Student: How does a nanobody grip a site where nonpolar side chains lie among acidic and polar groups? The target is an ABM domain-containing protein from Actinomycetota.

Target sequence: MHAVVFQVDLKEGQEEKQVREELDQLIGFVETLPGFVRGTWVNDGRRGLSLVFFESEEAARNVAAGASMPPDSTVTLRSVDVYEVWGEAPR

Starting nanobody: QVQLVESGGGLVQAGGSLRLSCAASGSIDGFVFMGWYRQAPGKQRELVAAINYGGVPLYADSVKGRFTLSRDNAKNTVYLQMNSLKPEDTAVYYCNVLGTRRYWGQGTQVTVSS

Predicted structure:
């Protein structure tokens, strides 16, 4: 299992409502990706971070490669990195 | 606003080929993904192929090696070349664009007879 880690900055002057609406659209797409397992999207009001889990390294790397956001997005994409999952704990 | 128009569907024998087109009307300055979904009768809509803004394609496992997604940037159009078609590829195929919002085409029928 591999995770794709996305880090974003919220653009200045963006309303939280618009940022959340854009995120909901992105989540709806991400759920349909080949090999998708689950995802967690977190935000502190200035920066966003997500962990998106895939069944295989190939699935994760295909998602991470060339990832970008539209110029009119509410966020700026800072980094996309692929990690192998070394462990998980139940709630 | 963006409107998506699919074309190129039809009836073909198993083992045959079809090429679907999706032309976008309106301005698409950037997107997260563009691609194709399909829905067979009684089944849920599923991703077939998508290409990100960086030009990296993703394919469903059931179509890898048989289908190829490409873009014509000058015409604001994406193409799905479908080779070695099988009866299980029979579905309505929908163009989809994800920008800050999600846009869908009206669908085009592909029917593969045995």
């Amino acid at each position: 299992m591999h995770a794709v880690v996305f880090q974003v900055d919220l653009k200045e002057g963006q309303e939280e409502k618009q940022v959340r609406e854009e995120l909901d659209q992105l989540i709806g797409f991400v759920e349909t990706l080949p090999g998708f397992v689950r995802g967690t999207w977190v935000n502190d009001g200035r920066r966003g971070l997500s962990l998106v889990f895939f069944e295989s390294e190939e699935a994760a790397r295909n998602v991470a490669a060339g990832a970008s956001m539209p110029p009119d997005s509410t966020v700026t994409l800072r980094s996309v990195d692929v990690y192998e999952v070394w462990g998980e704990a139940p709630r | 606003q963006v409107q998506l128009v699919e074309s190129g569907g039809g009836l073909v024998q198993a083992g045959g080929s079809l090429r679907l087109s999706c032309a976008a009307s309106g301005s698409i300055d950037g997107f997260v993904f563009m691609g194709w979904y399909r829905q067979a009768p009684g089944k849920q809509r599923e991703l077939v192929a998508a290409i990100n803004y960086g030009g990296v394609p993703l394919y469903a496992d059931s179509v890898k090696g048989r289908f190829t997604l490409s873009r014509d940037n000058a015409k604001n159009t994406v193409y799905l070349q479908m080779n070695s078609l099988k009866p299980e590829d029979t579905a309505v195929y929908y163009c989809n664009v994800l920008g800050t919002r999600r846009y869908w085409g009206q669908g085009t029928q592909v029917t593969v007879s045995s």

Numbering runs sequentially along each chain, without an antibody scheme.

Tutor: It has to cover target F29, L33 and several prolines while accommodating E22, Q25 and D72. The structures and binding effects here may be plausible, but all are computed, not measured.

Student: Take R102Y in CDR3. The arginine lies against target F29 and hydrogen-bonds to the backbone of target G28.

Tutor: It scores below the start. Tyrosine contacts target Q25 and F29 and adds hydrogen bonds, but loses the G28 bond. CDR1 contacts also shift, so the cause is unclear.

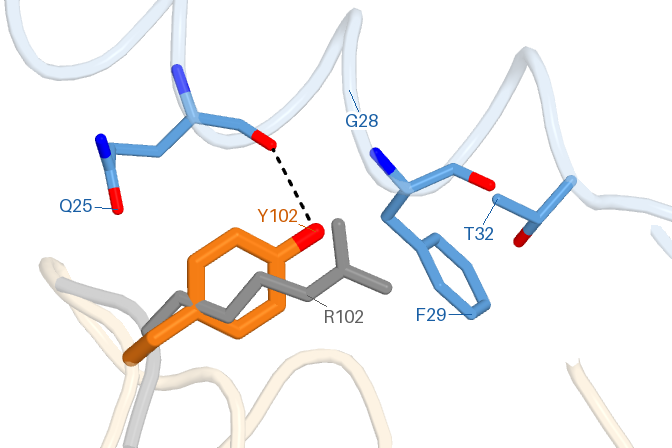
R102Y near target Q25, G28, F29 and T32, with the old side chain gray, the new one orange and target residues blue. Throughout, dashed lines are the polar contacts of just the one model drawn; some don't hold up in repeat predictions, and the text doesn't count them.

Student: What about L98W, where leucine meets target Q25, L26 and F29?

Tutor: The design is far less likely to bind, by the model. No reliable pose emerges, perhaps because tryptophan is too bulky here.

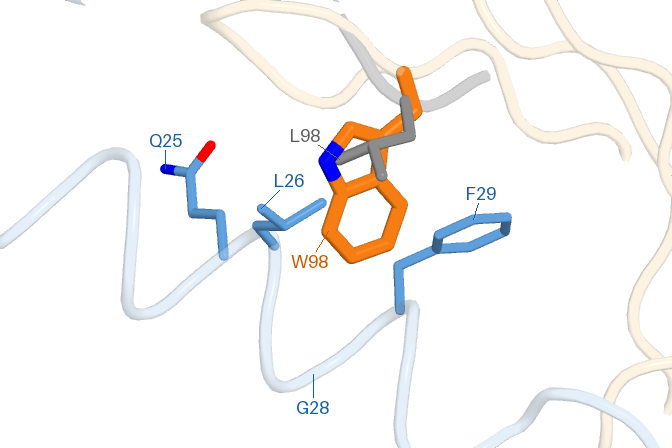
L98W beside target Q25, L26, G28 and F29.

Student: And F31M in CDR1? The phenylalanine only grazes target P70.

Tutor: It is computed to be strongly unfavorable. Methionine grazes P70 too, but other binder residues lose target M69 and A65. The ring may support the loop's shape.

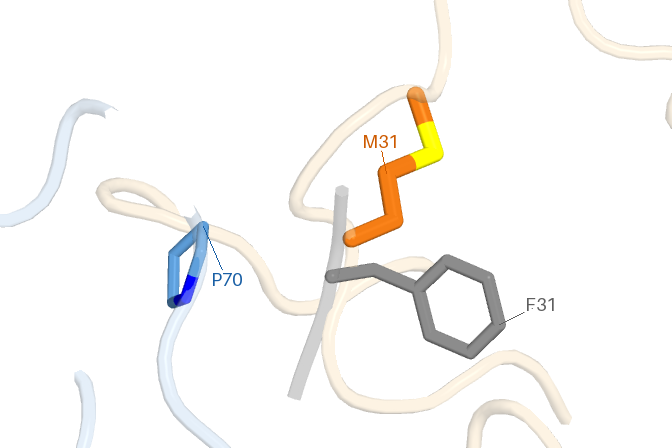
F31M near target P70.

Student: Suppose F31V changes that same residue, while V56T replaces a CDR2 valine resting on target A65.

Tutor: The pair scores far below the start, with no dependable pose. Losing the ring may again matter, though threonine's added polarity could contribute.

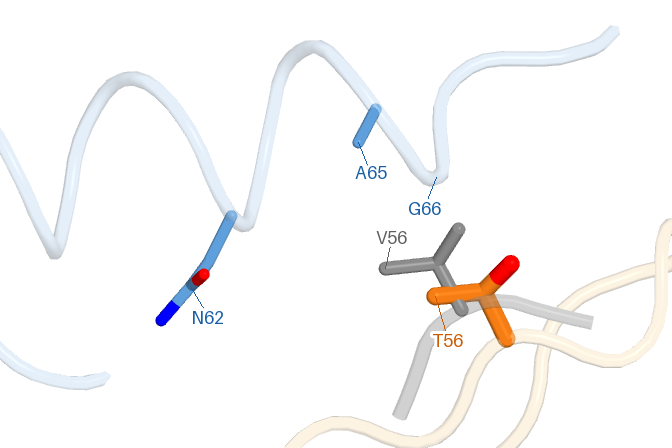
V56T with target N62, A65 and G66.

Student: How do V32D and F33I fare? The valine touches target M69 and P70, and the phenylalanine target F29.

Tutor: They are predicted to impair binding. Isoleucine keeps F29, but aspartate finds no stable partner, and CDR2 loses target A65. A charge probably suits that nonpolar patch poorly.

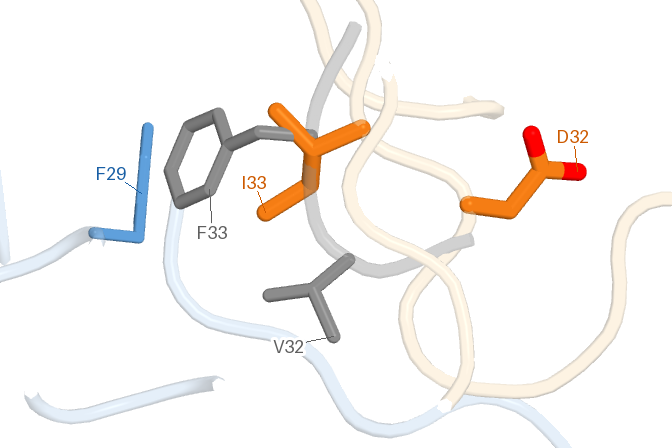
V32D and F33I near target F29, with the old binder superimposed on the new pose.

Student: Then V32L, at that same patch, with R102Q, replacing the arginine on target G28 and F29?

Tutor: This step is computed to be unfavorable. Leucine retains M69 and P70, while glutamine trades arginine's contacts for a hydrogen bond to target Q25. Either edit could be responsible.

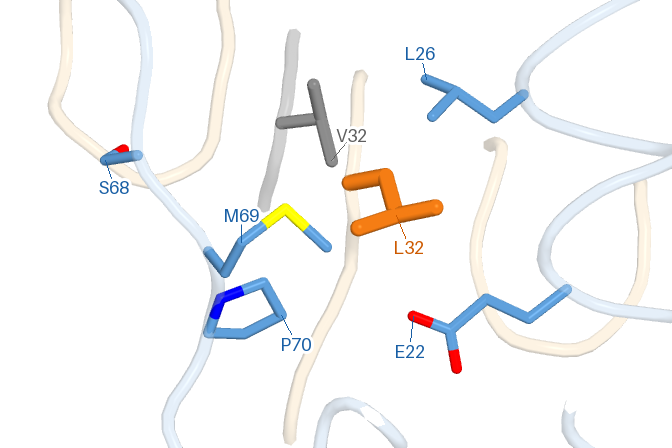
V32L among target E22, L26, S68, M69 and P70.

Student: Consider G54D and T100S. The glycine skims target G66, and the threonine sits against target E22 and D72.

Tutor: They score below the start, which remains the running best. Serine makes only faint contacts, aspartate brushes target S68, and the A65 contacts disappear despite a new salt bridge elsewhere. Threonine's methyl or glycine's flexibility may be missed.

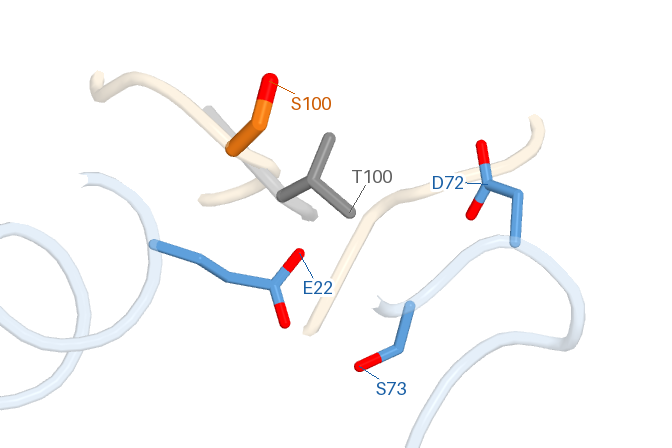
T100S near target E22, D72 and S73.

Student: What of Y53N and L58I in CDR2? Tyrosine grazes target S68, and leucine contacts target N62.

Tutor: They are predicted to improve binding, and both enter the running best. Asparagine stays peripheral, while isoleucine reaches target P34 and V63 as well as N62. Its branching plausibly fits better, though neither edit is tested alone.

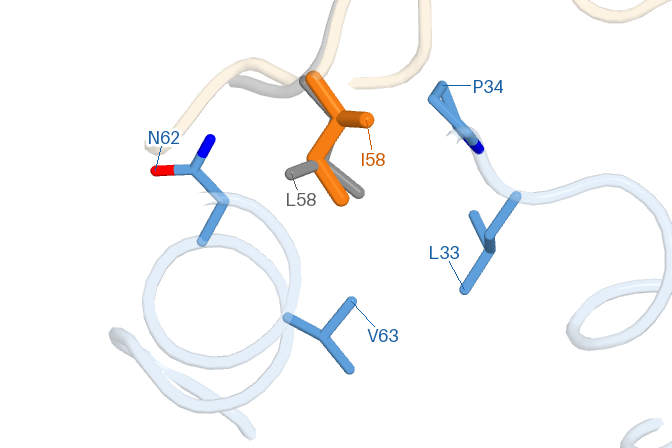
L58I with target L33, P34, N62 and V63.

Student: How about G30L, at a glycine lightly touching target P70 and P71?

Tutor: It scores about level, and is not kept. Leucine only brushes target P70 and D72, so it probably buries little.

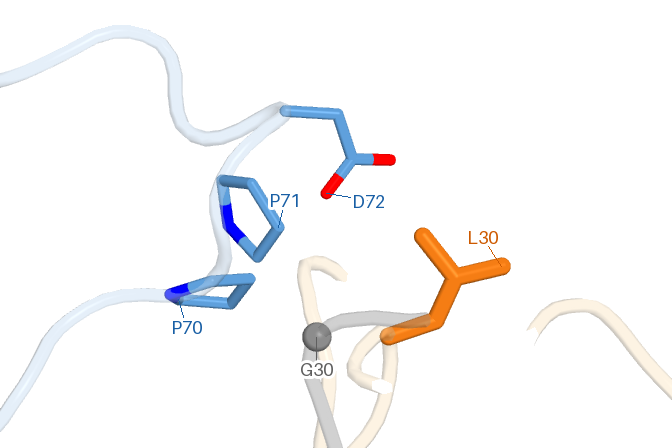
G30L near target P70, P71 and D72.

Student: Now I58Y with R101T? Isoleucine covers target P34, N62 and V63, while arginine skims target Q25.

Tutor: By the model, that design is less likely to bind. Threonine still skims Q25. Tyrosine reaches target L33 and bonds to N62's backbone, but loses P34, as does binder L47. The ring may crowd its neighbors.

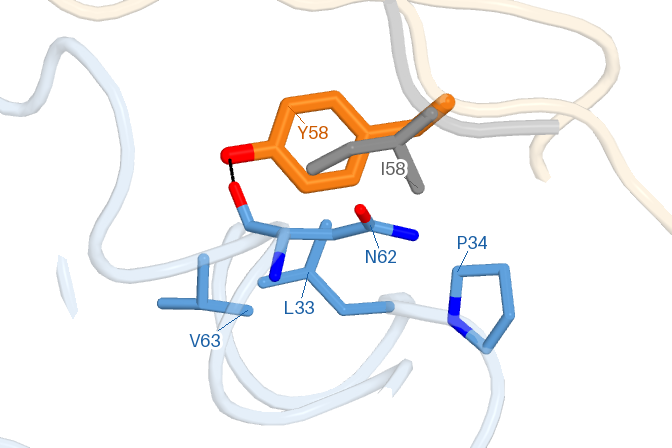
I58Y beside target L33, P34, N62 and V63.

Student: And G99R with R102Q? Glycine grazes target P70. Arginine currently touches target Q25, G28 and F29, hydrogen-bonding to the first two.

Tutor: The pair is computed to be favorable and joins the running best. R99 lies along P70 and forms a salt bridge with target D72, while Q102 makes backbone-mediated bonds with Q25. The salt bridge is an appealing explanation, since R102Q scores lower when paired with V32L, but no variant isolates it.

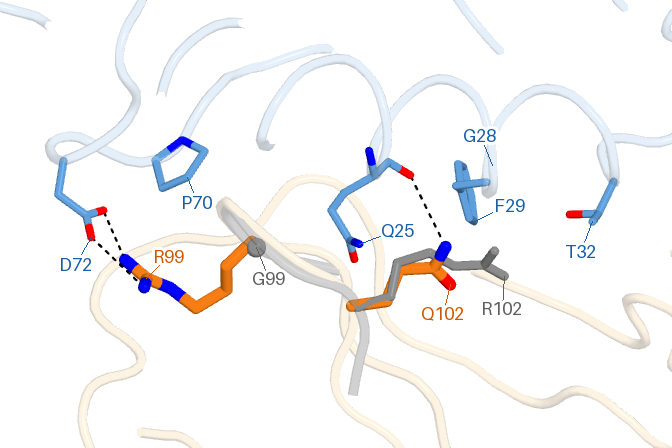
R102Q and G99R with target Q25, G28, F29, T32, P70 and D72.

Student: What happens with N52E and Y59Q? Asparagine bonds to target A65's backbone and touches G66, while tyrosine brushes target P34.

Tutor: They are predicted to impair binding severely. Glutamine still brushes P34, but glutamate exchanges the A65 bond for one to G66's backbone and contacts target V63. Its side chain cannot donate a hydrogen bond as asparagine's does, which may matter.

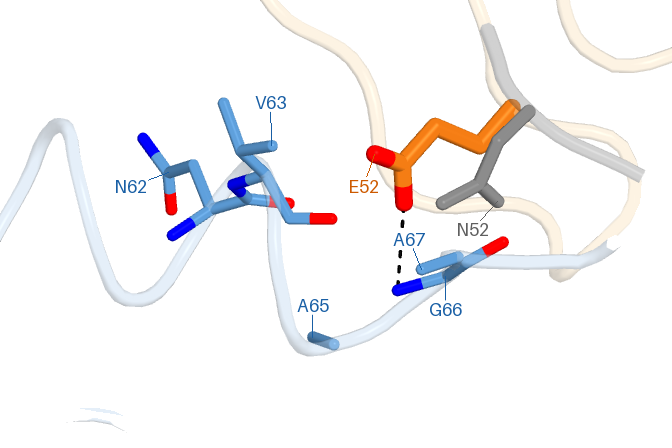
N52E near target N62, V63, A65, G66 and A67.

Student: Take G30A with L98F. Glycine skims target P70 and P71, and leucine meets target L26 and F29.

Tutor: This scores far below the running best. Alanine grazes target S68. Phenylalanine adds target Q25, but binder V56 loses target N62 and binder T100 loses target D72. As with tryptophan, bulk at 98 is a likely problem.

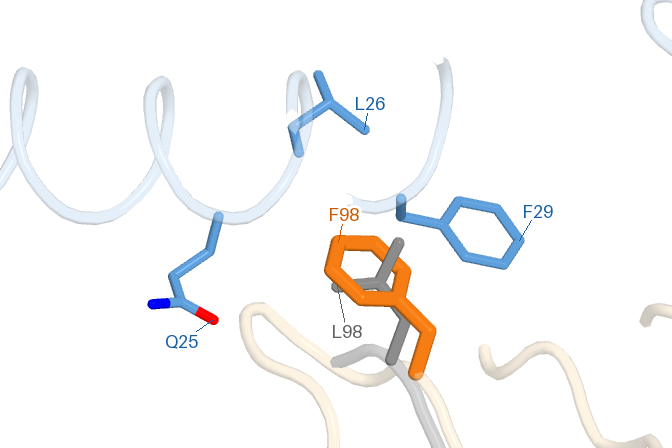
L98F beside target Q25, L26 and F29.

Student: What about F33Y, on the ring that touches target F29?

Tutor: The design is more likely to bind, by the model, and becomes the running best. Tyrosine keeps the F29 contact with no new hydrogen bond evident, so the contacts leave the gain unexplained.

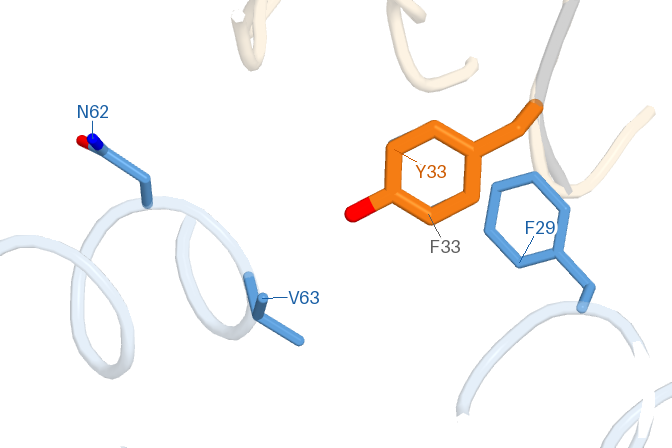
F33Y with target F29, N62 and V63.

Student: And I58R with T100P? Isoleucine contacts target P34, N62 and V63, and threonine target E22 and D72.

Tutor: They are computed to be highly unfavorable. Arginine bonds to the backbones of target P34 and A59, while proline swaps D72 for target P70. Burying a charge could be costly, as could constraining CDR3.

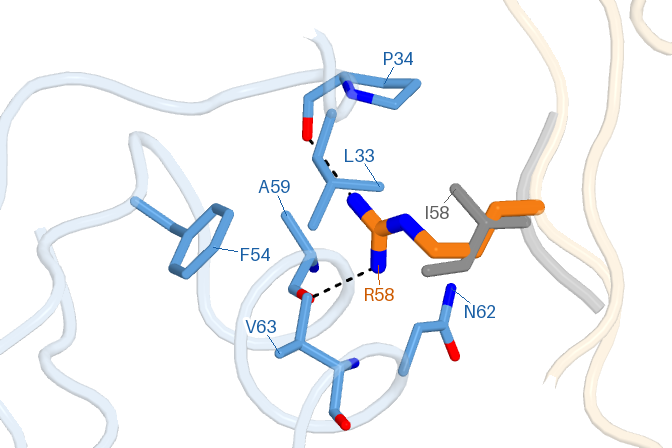
I58R among target L33, P34, F54, A59, N62 and V63.

Student: How do N53Q and L98I do? Asparagine grazes target G66 and S68, and leucine rests on target F29.

Tutor: They score below the running best. Both keep their contacts, but binder Q102 loses target F29. Branching nearer the backbone at 98 may disturb CDR3, though glutamine could share the blame.

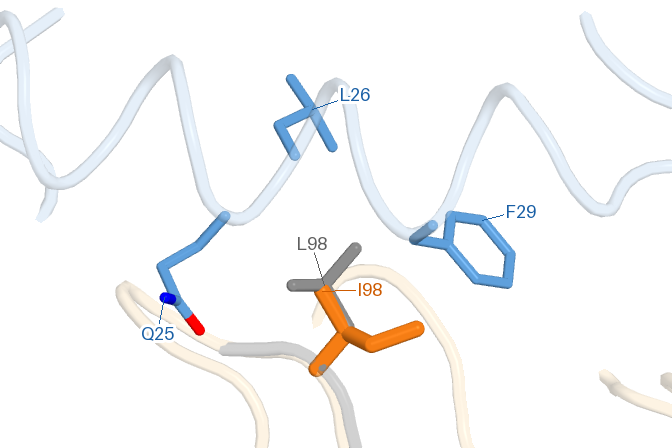
L98I near target Q25, L26 and F29.

Student: Which design is best overall?

Tutor: The one carrying F33Y, Y53N, L58I, G99R and R102Q. It scores far above the start, with a confidently predicted interface.

Final nanobody: QVQLVESGGGLVQAGGSLRLSCAASGSIDGFVYMGWYRQAPGKQRELVAAINNGGVPIYADSVKGRFTLSRDNAKNTVYLQMNSLKPEDTAVYYCNVLRTRQYWGQGTQVTVSS

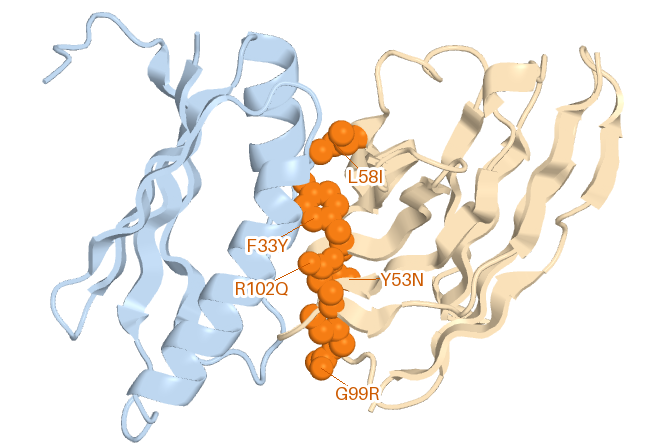
The final complex, with the target pale blue, the binder pale orange and side chains differing from the start as orange spheres.

Student: So what does this target want from a binder?

Tutor: The predictions favor surrounding target F29 with binder Y33, Y37 and L98, with Y37 also bonding to target T32. Aliphatic side chains suit the nearby surfaces: binder L47 and I58 at target P34, V56 at target A65, and V32 at target M69. Polar groups have specific partners, with binder N52 at target A65's backbone, R99 at target D72 and Q102 at target Q25, while T100 meets target E22 and D72.

They also favor keeping binder F31, despite its slight contact. Designs with large rings at binder positions 58 or 98, or charges at 32, 52, 54 or 58, all score lower, although most of that evidence comes from paired edits.